# Designing a nanobody against a Leuconostoc DUF4325 protein

The target is a DUF4325 domain-containing protein from Leuconostoc: MIVYVHDIVEDSFSPIFGKLLWQEVEKNGNVVRESEITLDFYGIDGFTTLFFNAMFIEIKEKYAKEQALKIIDKIIIKNIGDNDVKTFYRSQRGIKSKIDPENV

The starting nanobody, numbered sequentially along its chain: QVQLQESGGGLVQPGGSLRLSCAASGSTFSISTVGWYRQAPGKQREPVAISETDGDTKYAEPVKGRFTISRDNAQNKVYLQMNSLKPEDTAVYYCWLVPEATFKESWGQGTQVTVSS

The two are predicted to dock like this:
């Protein structure tokens, strides 16, 4: 599935919109059954680690450890600026460490 | 909850400079993302600058190269140095803080910045 981030997110700094983004992804389809979840960042930038942490915590809190890790690994980011790419993967690495501290 | 108090606003000519300060209460400042938003009359509040706990900074496009955010974890303060000010920068500037552990946003009461001839 493809989710267009700028259709949902008004404030790329805000953890409220990070949480909202994932809630809208869940409404868009069945994330457990999807092979890929594409987030398209065209038209918006300046994302914080705080934003992506709030997005990822929605996954951690809803799913068991192994399922949460599988869902996170399905996320594909497109049309994202280099600085926001680094922020995304820093947040992803951090949440994976919290989900499975022994495998980091 | 963290209490935030801004200072340093005022009236300045176009091309001038101001430095905003924000003092934060509590012990979570060093593990919090801090930043600045602004709201011009009749407009929505918009992000300006952010300082993350790892030292990374982000800026809204209209202020890049003119504004600099900095933080002092020892004094629980965040600053916004505003250079080359334009009339479009006229707004109430709000300090903003979010502890990474809770995601619970705290907002200051705002400080007025007016850029006018």

All structures and binding effects here are computed predictions, not measurements.

## Trial 1: E100D

Binder Glu100, in CDR3, only grazes target Leu50. Shortening it is predicted to be beneficial, and the variant becomes the current lead. Asp100 makes the same marginal contact, while framework Lys64 gains a salt bridge to target Asp45, so the benefit may be indirect.

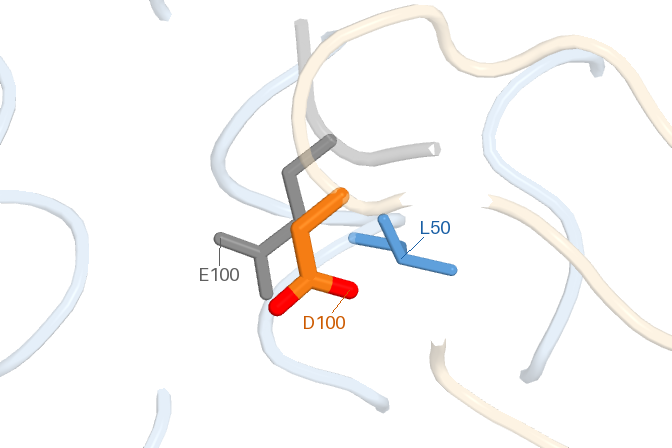
E100D beside target Leu50, with the old side chain gray, the new one orange and the target blue. The close-ups each come from a single predicted structure, whose polar contacts are dashed; only those that persist from model to model count as bonds in the text.

## Trial 2: E105K

Glu105 in CDR3 hydrogen-bonds to target Ser14. With its charge reversed, predicted affinity is far lower than the current lead's. No reliable binding geometry emerges, plausibly because lysine cannot replace the carboxylate as a hydrogen-bond acceptor.

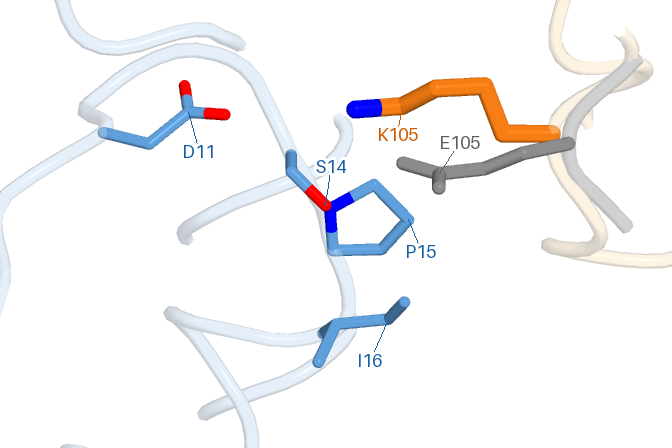
E105K laid onto the earlier pose, with target Asp11, Ser14, Pro15 and Ile16.

## Trial 3: I50N+V98A

Ile50 in CDR2 rests against target Phe13 and Thr48, and Val98 in CDR3 against target Leu50. The pair outperforms the current lead in silico and is carried forward. Binder Asn50 keeps the same neighbours, Ala98 scarcely reaches target Leu50, and binder Lys58 adds packing against target Asp84. Reduced bulk may let the surfaces settle together, though neither mutation can be credited alone.

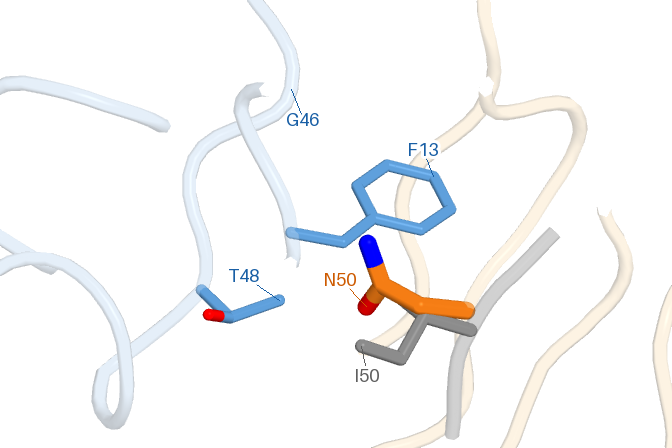
I50N with target Phe13, Gly46 and Thr48.

## Trial 4: T28V+N50G

Thr28 in CDR1 has no persistent target contact, while binder Asn50 lies against target Phe13 and Thr48. The variant is predicted to bind better and becomes the current lead.

Val28 also stays off the target, and Gly50 only brushes target Phe13. Binder Lys58 shifts its packing from target Asn83 and Asp84 to Phe13. In CDR3, Ala101 meets target Asn53 and Ala54, while binder Phe103 leaves target Leu50. Glycine may make room for Lys58, although its effect is not isolated.

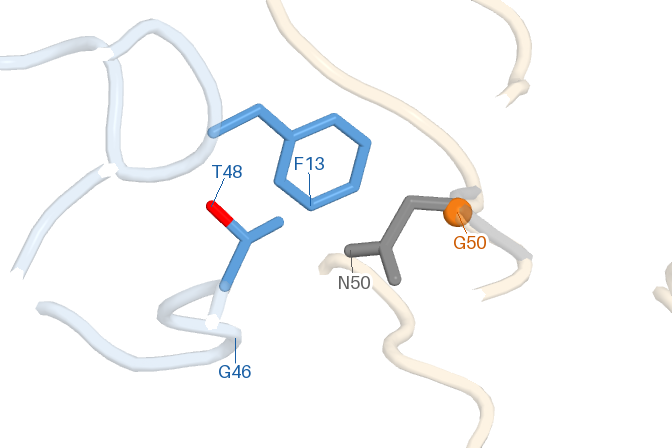
N50G with target Phe13, Gly46 and Thr48.

## Trial 5: K58W+A101V

Lys58 in CDR2 lies along target Phe13, Gly46 and Phe47. It hydrogen-bonds to the target's Thr87 and the backbone of Phe47 and Asn83, and forms a salt bridge with Asp84. Binder Ala101 touches target Asn53 and Ala54.

These mutations are predicted to be strongly deleterious and are dropped. The complex cannot be modelled with confidence, probably because tryptophan cannot reproduce lysine's polar network.

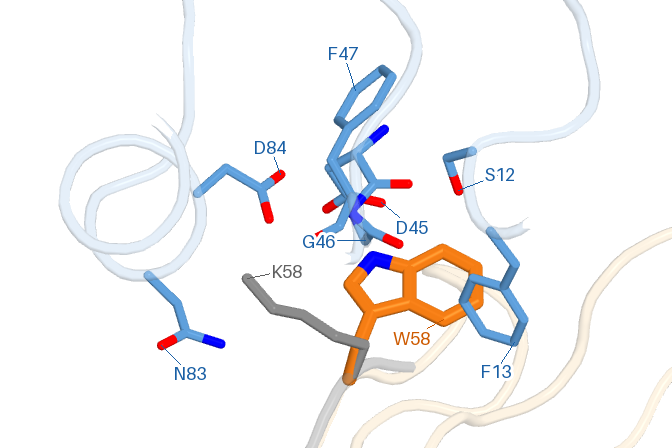
K58W laid onto the earlier pose, near target Phe13, Phe47, Asn83 and Asp84.

## Trial 6: K58F+A101R

This trial replaces the same Lys58 network and Ala101 packing with different side chains. The variant underperforms the current lead in silico. Phe58 packs against target Phe13, Phe47, Thr48 and Thr87 without polar bonds, Arg101 finds no lasting partner, and binder Lys64 loses its salt bridge. Aromatic packing seems a poor substitute for a well-placed charge, though Arg101 may also contribute.

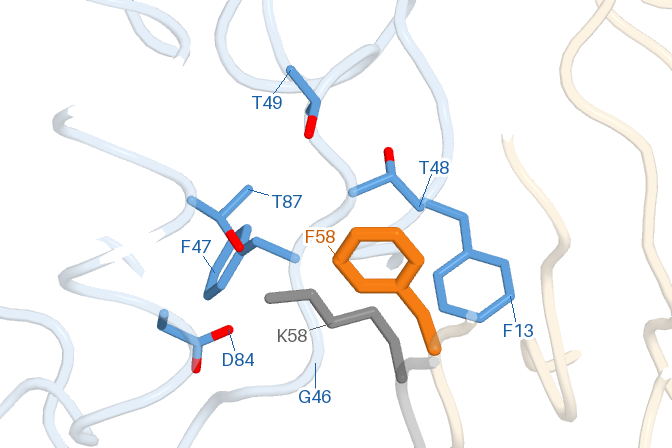
K58F near target Phe13, Phe47, Thr48, Asp84 and Thr87.

## Trial 7: D56Q+A98W

Asp56 in CDR2 forms a salt bridge with target Arg90, and binder Ala98 skims target Leu50. Predicted affinity is much lower, so the current lead stands. Gln56 hydrogen-bonds to target Thr87, while Trp98 spreads across target Pro15, Ile16 and Leu50. Binder Ala101 loses its packing and Glu105 its bond to target Ser14, suggesting that the large indole displaces CDR3.

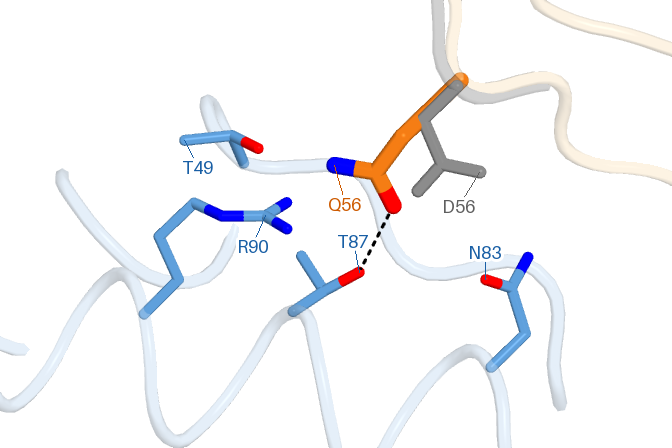
D56Q with target Thr49, Asn83, Thr87 and Arg90.

## Trial 8: E52D+D56G

Glu52 in CDR2 touches target Thr48 and Thr49, hydrogen-bonding to the latter's backbone and side chain. Binder Asp56 pairs with target Arg90. The combination is predicted to be neutral and is not kept. Asp52 preserves the bonds to Thr49, while Gly56 loses contact. A shorter acid apparently suffices, and this salt bridge looks dispensable, unless opposing effects cancel.

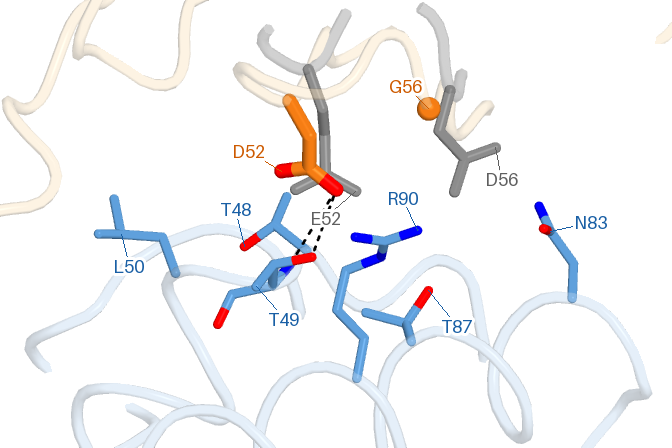
E52D+D56G near target Thr48, Thr49 and Arg90.

## Trial 9: G50E+W96Y

Binder Gly50 sits at the edge of target Phe13, which also supports Trp96 of CDR3. The variant is predicted to bind far worse and is discarded. The pose shifts: Glu50 hydrogen-bonds to target Thr49, Tyr96 meets target Leu50, and framework Tyr37 loses its hold on target Asp11. Crowding at binder position 50, loss of the indole, or both may unseat the nanobody.

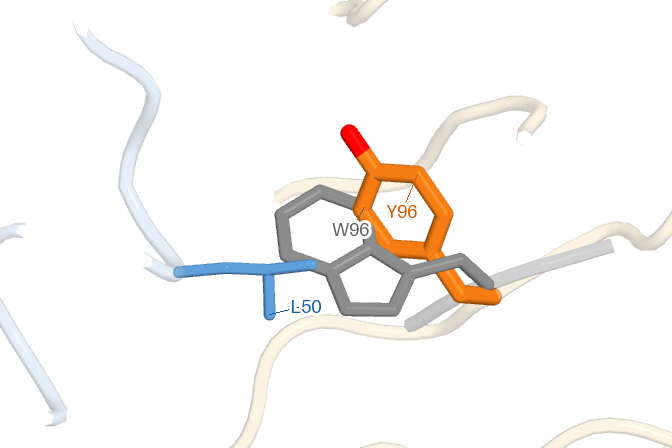
W96Y beside target Leu50, with the old binder laid onto the new pose.

## Trial 10: A101V+F103L

In CDR3, Ala101 touches target Asn53 and Ala54, while Phe103 now lacks a stable contact. The pair is expected to help and gives a new current lead. Leu103 nestles among target Pro15, Leu50, Asn53 and Ala54, and Val101 just reaches target Lys98. Binder Trp96 and Ala98 gain packing against target Leu50, and the backbone of binder Asp100 hydrogen-bonds to target Asn53. Leucine may fit this largely nonpolar helical surface better than a rigid ring, but the gain belongs to the pair.

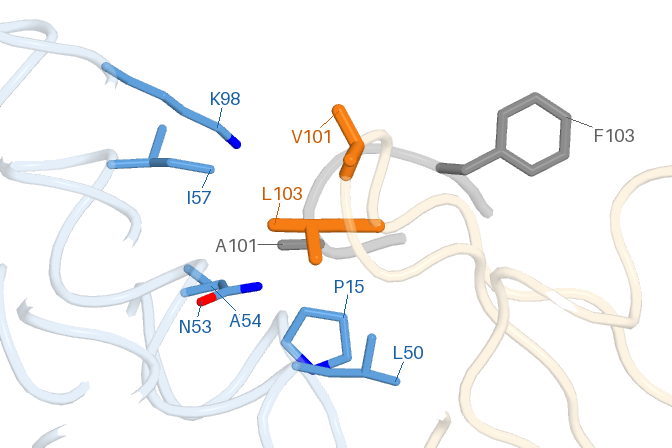
A101V+F103L near target Pro15, Leu50, Asn53, Ala54 and Lys98.

## Trial 11: K58W+P99V

Binder Lys58 holds its network around target Asp84, and Pro99 in CDR3 grazes target Leu50. The variant underperforms the current lead in silico by a wide margin. Trp58 touches target Phe13 and Gly46 and hydrogen-bonds to target Asp45, but lysine's polar bonds are gone. Val99 remains peripheral, making K58W the likelier cause.

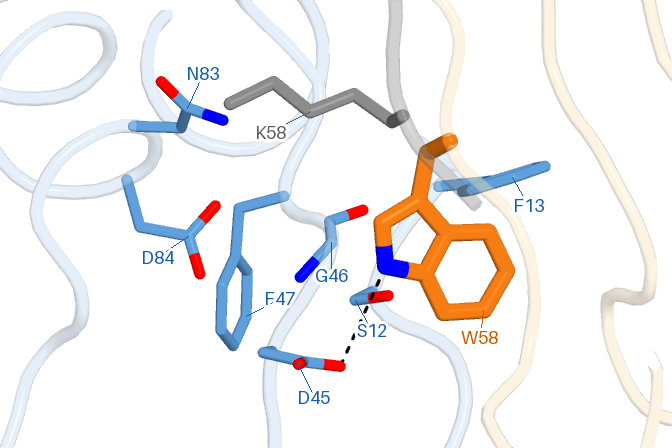
K58W near target Phe13, Asp45, Gly46 and Asp84.

## Trial 12: G50I+E52S

Binder Gly50 offers no side chain, while Glu52 contacts target Thr48 and Thr49 and hydrogen-bonds to the latter's backbone. The mutations are expected to hurt greatly, and neither is kept. Without a trustworthy pose the cause is uncertain. Restored bulk and a missing carboxylate could both matter.

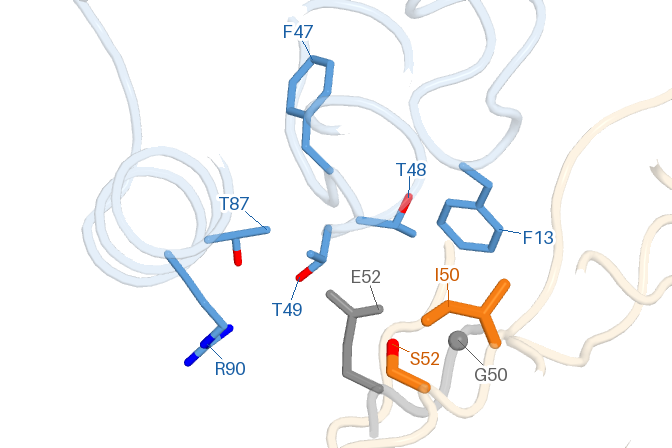
G50I+E52S near target Phe13, Thr48 and Thr49.

## Trial 13: D54F+K58T

In CDR2, Asp54 and Lys58 form salt bridges with target Arg90 and Asp84, respectively. Predicted affinity falls far below that of the current lead. Phe54 makes no persistent contact, and Thr58 retains only packing against target Phe13 and Gly46. Binder Asp56 takes over the bridge to Arg90, so the likelier problem is that short, uncharged threonine cannot stand in for lysine.

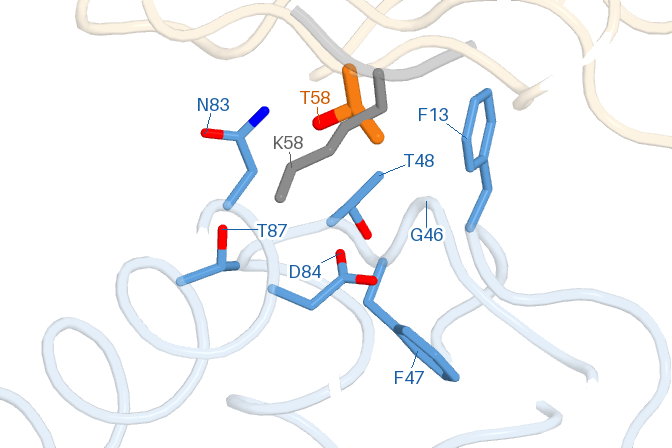
K58T near target Phe13, Gly46, Asn83 and Asp84.

## Trial 14: K58W

Binder Lys58, bonded to target Phe47, Asn83, Asp84 and Thr87, now changes alone. The mutation is predicted to be strongly deleterious and is rejected. No dependable pose is found. K58W is thus sufficient for a large predicted loss, supporting the inference that lysine anchors the interface.

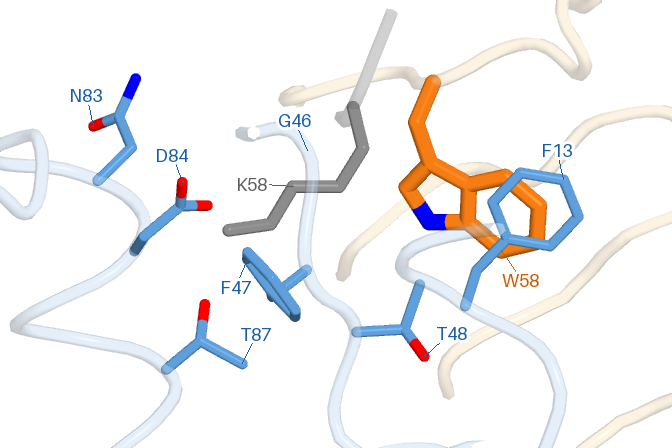
K58W near target Phe47, Asn83, Asp84 and Thr87.

## Trial 15: D54W+V101I

Binder Asp54 pairs with target Arg90, and binder Val101 brushes target Lys98. Predicted affinity is about unchanged, and the current lead stays. Trp54 lies against target Thr49 and Arg90, perhaps offsetting the lost salt bridge through packing. Ile101 remains at the fringe.

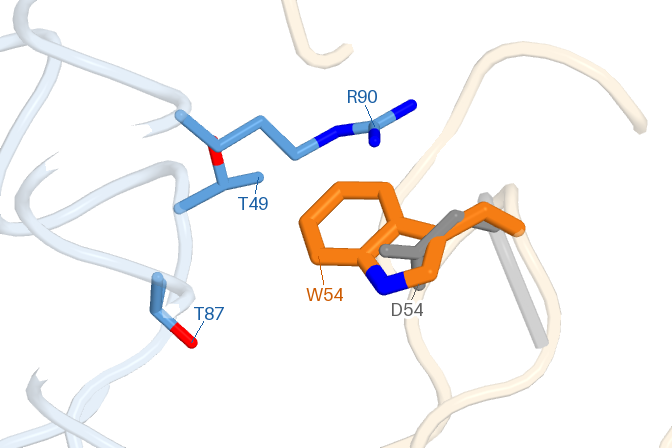
D54W with target Thr49, Thr87 and Arg90.

## Trial 16: D56S+D100V

Binder Asp56 now hydrogen-bonds to target Asn83, and the backbone of binder Asp100 to target Asn53. The pair is predicted to be neutral and is set aside. Ser56 hardly reaches Asn83, while Val100 keeps the backbone bond and adds packing against target Thr49 and Leu50. A main-chain bond needs no particular side chain, which may explain the tolerance.

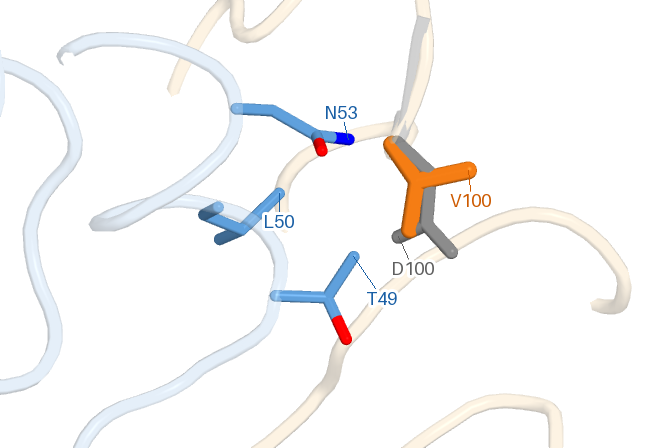
D100V with target Thr49, Leu50 and Asn53.

## Trial 17: P99E+E105D

Binder Pro99 skims target Leu50, while Glu105 hydrogen-bonds to target Ser14 and touches target Pro15. The variant is predicted to bind worse than the current lead. Glu99 stays marginal, Asp105 loses contact, and CDR3 gives up the packing of Trp96 and Ala98 against target Leu50 and the bond to target Asn53. Aspartate may be too short, and removing proline may loosen the loop.

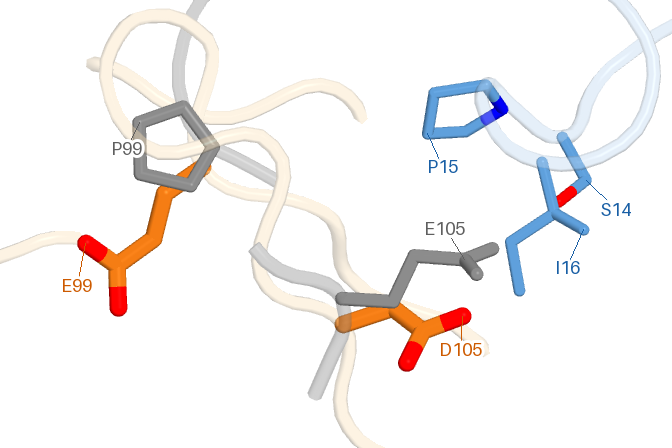
P99E+E105D with target Ser14, Pro15 and Ile16.

## The final design and what the target wants

The best design comes from trial 10, carries T28V+I50G+V98A+E100D+A101V+F103L, and is predicted to bind far better than the start, with a confidently modelled interface.

Final sequence: QVQLQESGGGLVQPGGSLRLSCAASGSVFSISTVGWYRQAPGKQREPVAGSETDGDTKYAEPVKGRFTISRDNAQNKVYLQMNSLKPEDTAVYYCWLAPDVTLKESWGQGTQVTVSS

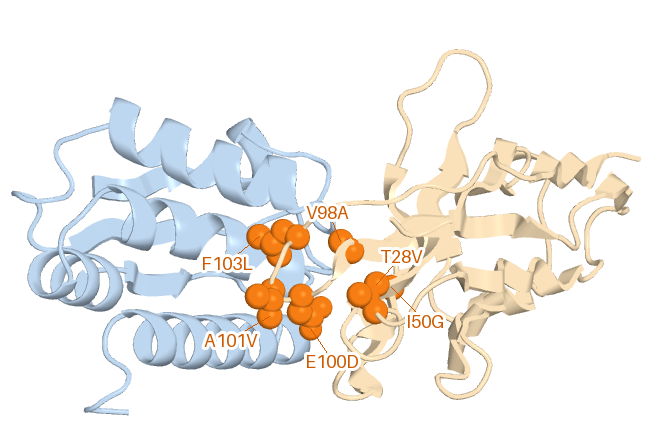
The final complex, with the target pale blue, the binder pale orange and side chains that differ from the start as orange spheres.

The predictions most clearly favor lysine at binder position 58, for the polar site around target Asp84, and glutamate at 105, to reach target Ser14. A carboxylate at binder position 52 appears to suit target Thr49. Binder Tyr37, Pro47 and Trp96 cover target Phe13, though none is tested alone.

Paired mutations suggest a preference for small binder residues at 50 and 98, and for leucine at 103, alongside Val101, to meet the patch around target Leu50. Binder positions 54, 56, 100 and 101 appear more tolerant.

The predictions disfavor aromatic or short side chains at binder position 58, bulk at 50 or 98, and charge reversal or shortening at 105. Extra packing is not expected to compensate for losing the polar bonds of Lys58 or Glu105.